Designing a minibinder for ribosome-binding factor A

The target is ribosome-binding factor A from Synergistota.

Target sequence: MATYRIDRINKEFLRLISEMLQTRIKRAEAAEAVLTRVSVSRDLSYAKVFYTLIDQDGREKVQAVLDSAAGPLRSMLGKEMHLRTIPELHFCYDDSENKARAMDELLDRVAELDARQKAERDARQ

Starting binder: QNYKEVLVMAKQIMTKAINFLLQEDPDSEKYKKVKDFLRQVIPIYKQLKKNPKKNIKKKLKALEDIAKGMDEVIQ

Predicted complex (target, then binder):
Amino acid sequence: MATYRIDRINKEFLRLISEMLQTRIKRAEAAEAVLTRVSVSRDLSYAKVFYTLIDQDGREKVQAVLDSAAGPLRSMLGKEMHLRTIPELHFCYDDSENKARAMDELLDRVAELDARQKAERDARQ
Amino acid sequence: QNYKEVLVMAKQIMTKAINFLLQEDPDSEKYKKVKDFLRQVIPIYKQLKKNPKKNIKKKLKALEDIAKGMDEVIQ
Repeated sequence: MATYRIDRINKEFLRLISEMLQTRIKRAEAAEAVLTRVSVSRDLSYAKVFYTLIDQDGREKVQAVLDSAAGPLRSMLGKEMHLRTIPELHFCYDDSENKARAMDELLDRVAELDARQKAERDARQ
Repeated sequence: QNYKEVLVMAKQIMTKAINFLLQEDPDSEKYKKVKDFLRQVIPIYKQLKKNPKKNIKKKLKALEDIAKGMDEVIQ
């Protein structure tokens, strides 16, 4: 199976699981997870789903809720995707420097736009 | 007690926005709109953490309006 196909599955899992955590899992803590990447094994037997949090208060509770949601999410993925095997889901807290940087860069981009809009308003005076 | 629920709501809105923005084309109209919603939530979230009971009804109303508007864009 080609590496390119696995990359597409990783991206699709990331999209679907992120949406399902926000809309279909009724435990509030599930909606607090920012998914950073998915790594599906070549035989599709398991998938590591990496996540981070805006703040770390309640990290253990979020982890526990995600672990309890893994079965229901796997079942939902089976209904949404046409895969011969649906992987077991394994949620891993991601404190890697690269993924923390991606979220920080997004938040900096939001702050930079806000500063530009403020400067434009001040210039009109 | 009610402020804890409002704080959770703010975190959920921010998380949903961040998840969307990390996957969306930065040049798209949807990206720009969701980014604006995130910009509106961040100061509310910070105020909830600092002074959780101050203007709680106003903050809740603002969060509800942001959530509704953002959901319409993401859908």

Every structure and outcome here is a computed prediction, with no experimental measurement behind it.

Q: In the starting binder, the first baseline, M14 touches target I54, I18 nestles among target V34, I54, M103 and L106, and L22 meets target L106. What's the predicted binding outcome of M14R, I18Q and L22E?

A: A reduction, with no reliable bound arrangement. Burying charged and polar groups against this hydrophobic patch is probably costly.

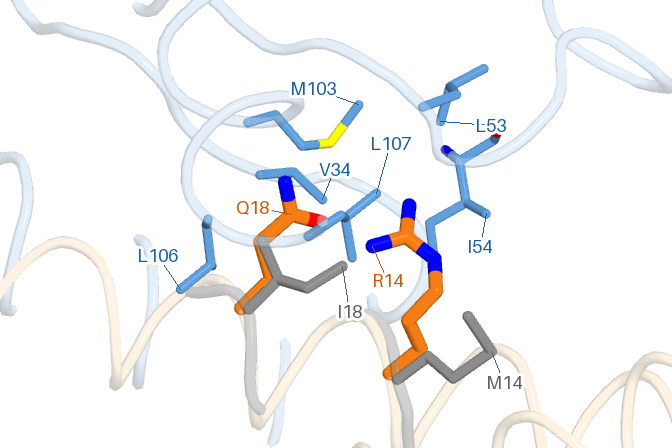
I18Q and M14R overlaid on the earlier pose, with old side chains gray, new ones orange, and target residues including V34, I54 and M103 blue. These views use one predicted model apiece and draw its polar contacts as dashes; the text counts only contacts that most of the models share.

Q: Binder L21 touches target L106, Q23 touches target R15, and R39 lies along target V110, L113 and D114. Do L21Q, Q23K and R39M leave predicted binding increased, decreased or unchanged?

A: Decreased, and the mutant's placement is uncertain. Lysine may repel target R15, while methionine removes a positive charge near target D114.

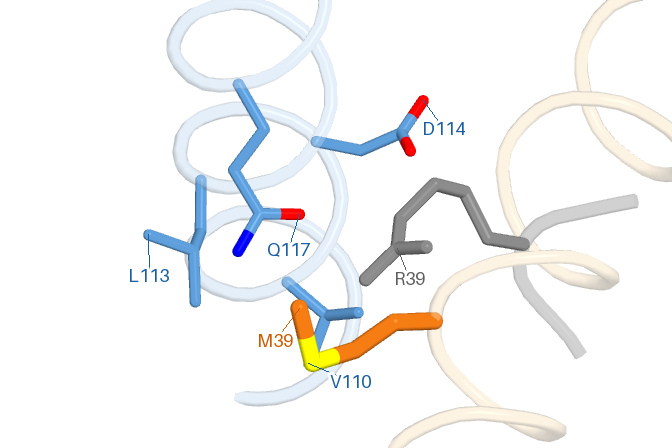
R39M beside target V110, L113 and D114.

Q: Binder Q12 hydrogen-bonds to the target's A28 backbone and touches its A31, while L21 and Q23 meet target L106 and R15. Is Q12A with L21Q and Q23F an upgrade?

A: No, a predicted downgrade, without a dependable pose. Alanine cannot supply that hydrogen bond, though the other substitutions may also matter.

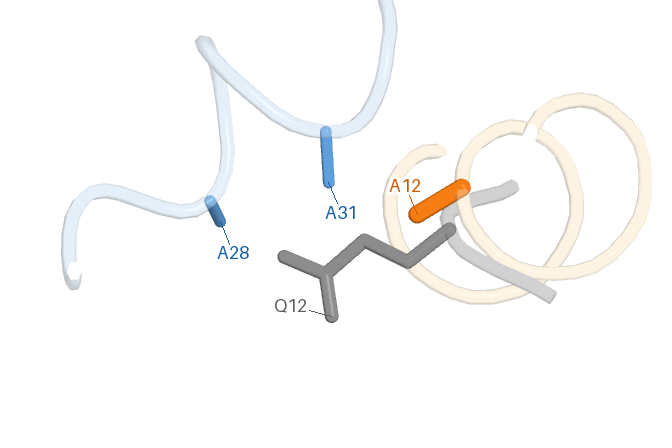
Q12A beside target A28 and A31.

Q: Binder V8 grazes target A28 and E32. Binder T15 rests against target A31 through V34, hydrogen-bonding to the E32 backbone. What's the predicted outcome of V8I and T15L?

A: A reduction, with the binder's position unresolved. Leucine may be too bulky so close to the target's backbone.

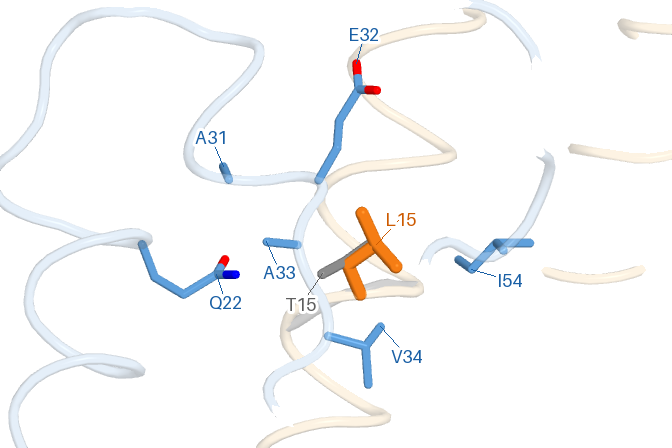
T15L overlaid on the earlier pose, near target A31, E32, A33 and V34.

Q: Binder K11 forms a salt bridge with target E32, and M14 touches target I54. How would you classify the effect of K11P and M14I on predicted binding?

A: Decreased, and no trustworthy complex emerges. Proline removes the charge and probably distorts the binder's first helix.

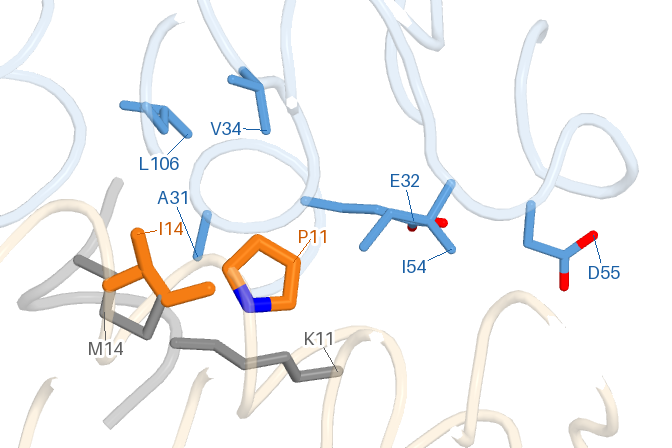
K11P and M14I near target E32, I54 and D55.

Q: Binder M14 and L22 contact target I54 and L106, and R39 contacts target V110, L113 and D114. Is M14R with L22E and R39G an upgrade?

A: No, a predicted downgrade with no settled placement, so the starting design remains the baseline. Charges again face hydrophobic surface, and glycine may loosen the binder's second helix.

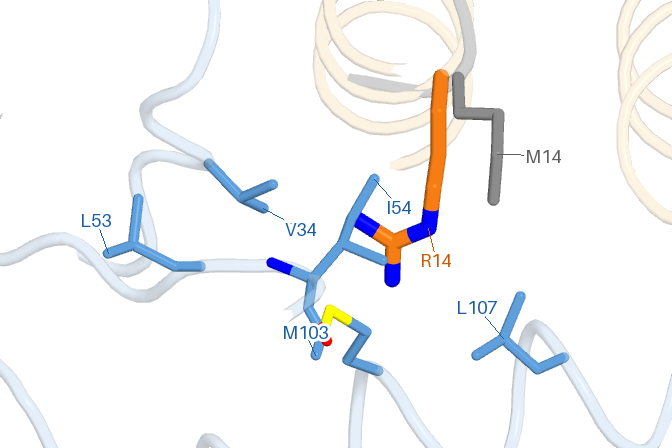
M14R overlaid on the earlier pose, near target V34, I54 and L107.

Q: Binder T15 sits against target A31 through V34 with a hydrogen bond to the backbone, and L22 touches target L106. What's the predicted outcome of T15A and L22Q?

A: A large improvement, and this mutant becomes the baseline. Binder A15 touches only target E32, binder Q22 grazes target V34 and L35, and I18 loses target I54. These thinner contacts don't explain the gain, though alanine, small and helix-favoring, may let the helix seat more comfortably.

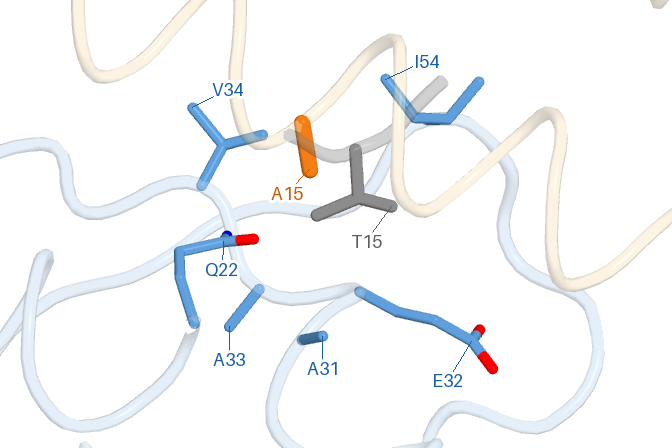
T15A beside target A31, E32, A33 and V34.

Q: Binder K16 touches target Q22, while binder L21 now has no consistent partner. With K16R and L21M, is predicted binding increased, decreased or unchanged?

A: Increased, and both substitutions carry forward. R16 still meets target Q22, and M21 makes no lasting contact. Binder V8 and Q12 gain packing against target E32 and A28 respectively, suggesting a subtle reseating of the helix.

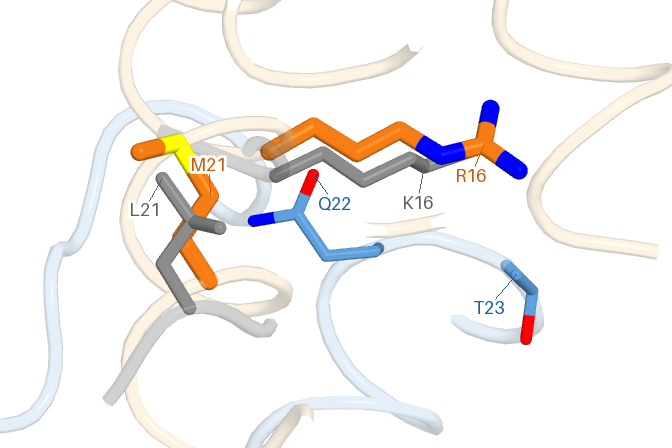
K16R and L21M, shown with target Q22 and T23.

Q: Binder Q12 touches target A28 and A31 and hydrogen-bonds to the A28 backbone, while A15 meets target E32. Is Q12N with A15F an upgrade?

A: No, a large predicted downgrade, lacking a credible pose. Phenylalanine probably crowds the target's backbone, and the shorter asparagine may not reach its partner.

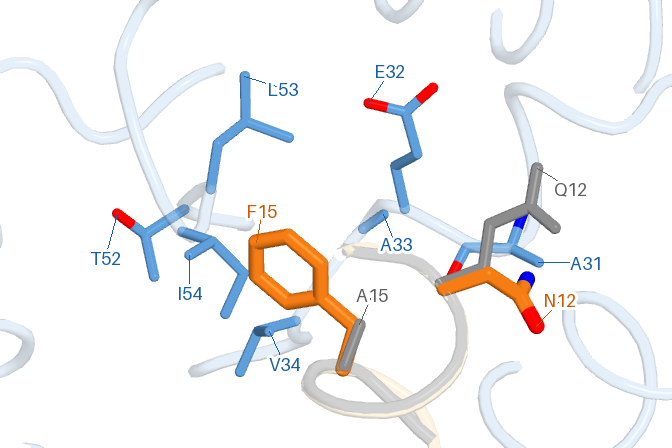
A15F and Q12N overlaid on the earlier pose, near target A31, E32 and V34.

Q: Binder I18 sits among target V34, M103 and L106. Binder R39 touches target V110 and forms a salt bridge with target D114. What's the predicted outcome of I18W and R39K?

A: A large reduction, with no reliable fit. Tryptophan may overfill the hydrophobic site, and lysine may not reach target D114.

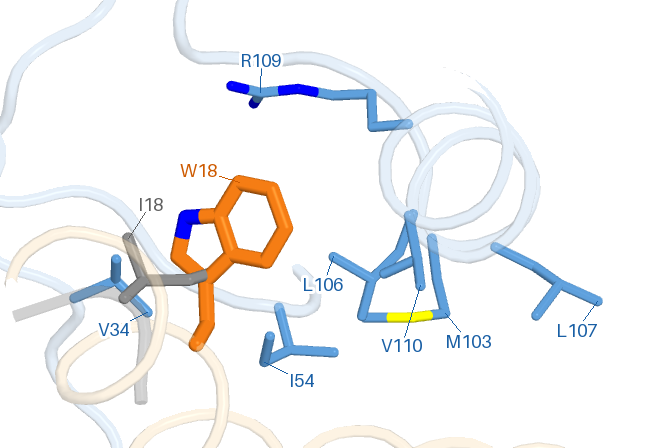
I18W among target V34, M103 and L106.

Q: Binder R39 and K46 form salt bridges with target D114 and D108 respectively. How would you classify the effect of R39K and K46M on predicted binding?

A: Greatly decreased. K39 touches target V110 and L113, and M46 touches target L107, but both salt bridges vanish. Binder V8 and L38 also lose packing. The new nonpolar contacts apparently cannot replace the charge pairs.

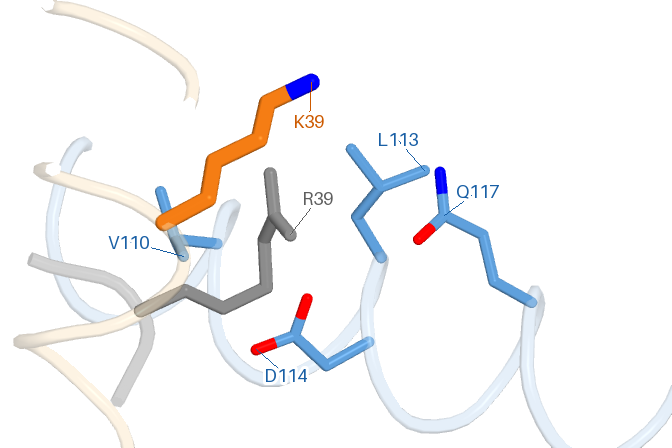
R39K beside target V110, L113 and D114.

Q: Binder K11 now pairs with the target's E32 and D55, touches its I54 and hydrogen-bonds to its D57 backbone. Binder Q22 skims target V34 and L35. Is K11M with Q22M an upgrade?

A: No, a steep predicted downgrade, and the bound arrangement is unclear. Methionine probably leaves this acidic cluster short of a positive partner.

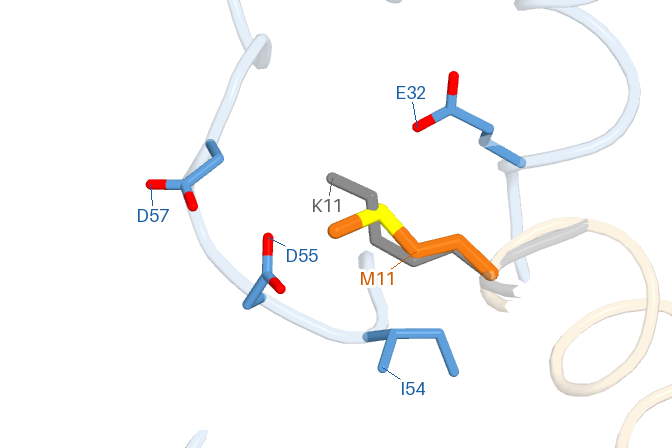
K11M overlaid on the earlier pose, near target E32, I54, D55 and D57.

Q: Binder A15 touches target E32, while Y45 leans on target I54 and hydrogen-bonds to target D55. What's the predicted outcome of A15K and Y45P?

A: A large reduction, with no convincing placement. Lysine may not fit despite the nearby acid, and proline removes the ring and hydroxyl while probably bending the second helix.

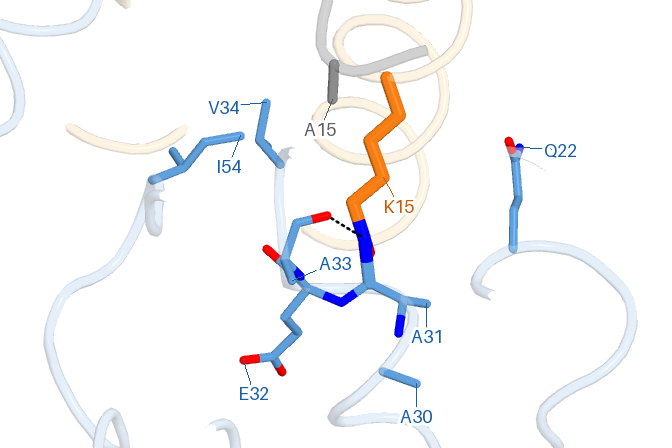
A15K beside target A31, E32 and V34.

Q: Binder V8 touches target E32, R16 touches target Q22, and binder I56 has no regular target contact. Do V8S, R16W and I56L leave predicted binding increased, decreased or unchanged?

A: Increased, and all three join the baseline. S8 hydrogen-bonds to target E32, W16 lies against target Q22, and L56 stays unengaged. Binder K11 trades its salt bridge with target E32 for packing, and Q12 loses its hydrogen bond to target A28. Serine's new bond or tryptophan's broad face may outweigh those losses.

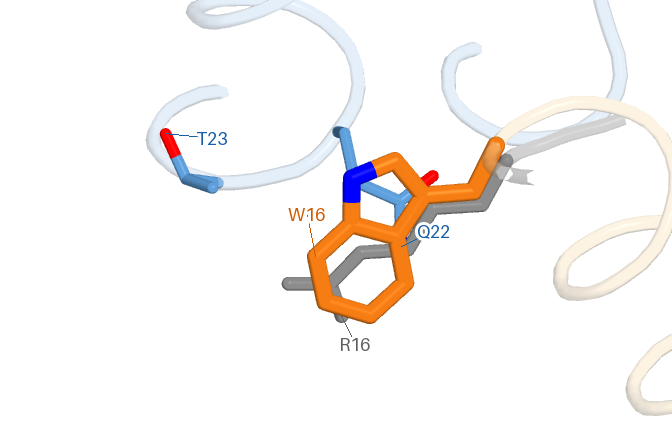
R16W beside target Q22 and T23.

Q: Binder I42 rests on target L107 and V110, and Y45 engages target I54 and D55. Is I42L with Y45T an upgrade?

A: No, a large predicted downgrade. L42 shifts to target V110 and A111, and T45 has no stable contact. Binder L38 gains target L107, but K11, M14 and K49 lose target I54, L107 and D57 respectively. Threonine is probably too short to replace tyrosine, though the leucine may contribute.

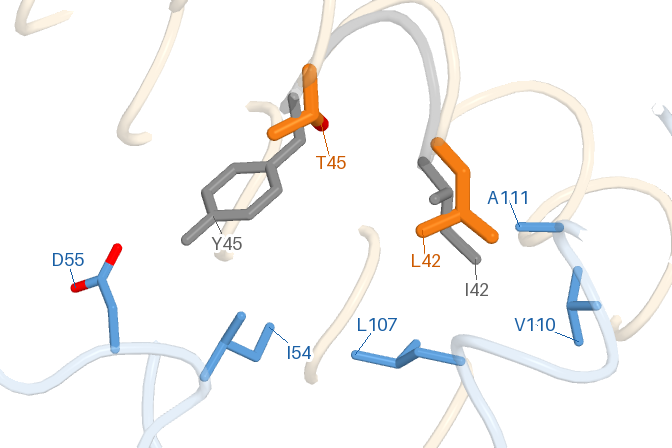
I42L and Y45T near target I54, D55, L107 and V110.

Q: Binder Q23 touches target R15, while binder P43 and K58 have no persistent target contacts. What's the predicted outcome of Q23L, P43V and K58E?

A: No meaningful shift, so the baseline stays. L23 touches target L14 as well as R15, and V43 and E58 remain unengaged. Extra packing here seems to add little.

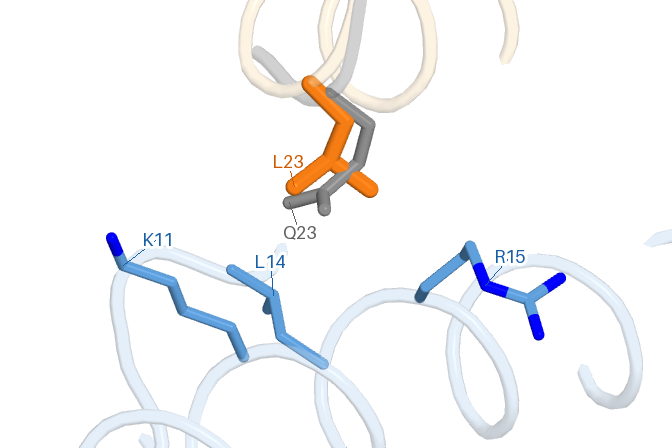
Q23L beside target K11, L14 and R15.

The best design carries V8S, T15A, K16W, L21M, L22Q and I56L. It has a confidently modelled interface and is predicted to bind far better than the start.

Final binder: QNYKEVLSMAKQIMAWAINFMQQEDPDSEKYKKVKDFLRQVIPIYKQLKKNPKKNLKKKLKALEDIAKGMDEVIQ

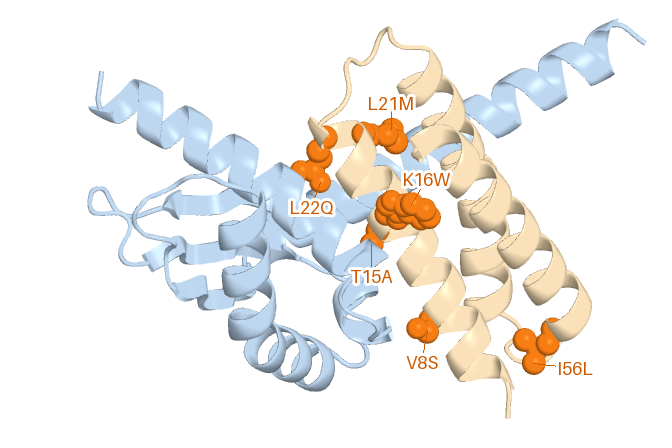
The final complex, with the target pale blue, the binder pale orange and side chains changed from the start as orange spheres.

Because substitutions always come in groups, preferences at single positions are inferences. The predictions favor a hydrophobic center, with binder M14 and I18 against target V34, I54, M103, L106 and L107, and binder L38 and I42 against target V110. Beside it, they favor a small residue at binder position 15 and a tyrosine at 45 that can both pack and hydrogen-bond.

Around that center, they favor positive side chains facing acids: binder K11 and K49 by target D55, K46 by target D108, and R39 by target D114. The best design also has S8 hydrogen-bonding to target E32, W16 against target Q22, and the unvaried N19 bonding to the target's backbone at A33 and L35. The predictions disfavor mutants with charged or polar groups at binder 14 and 18, extra bulk at 15 or 18, proline in the contacting helices, or lost positive charges opposite the target's acids.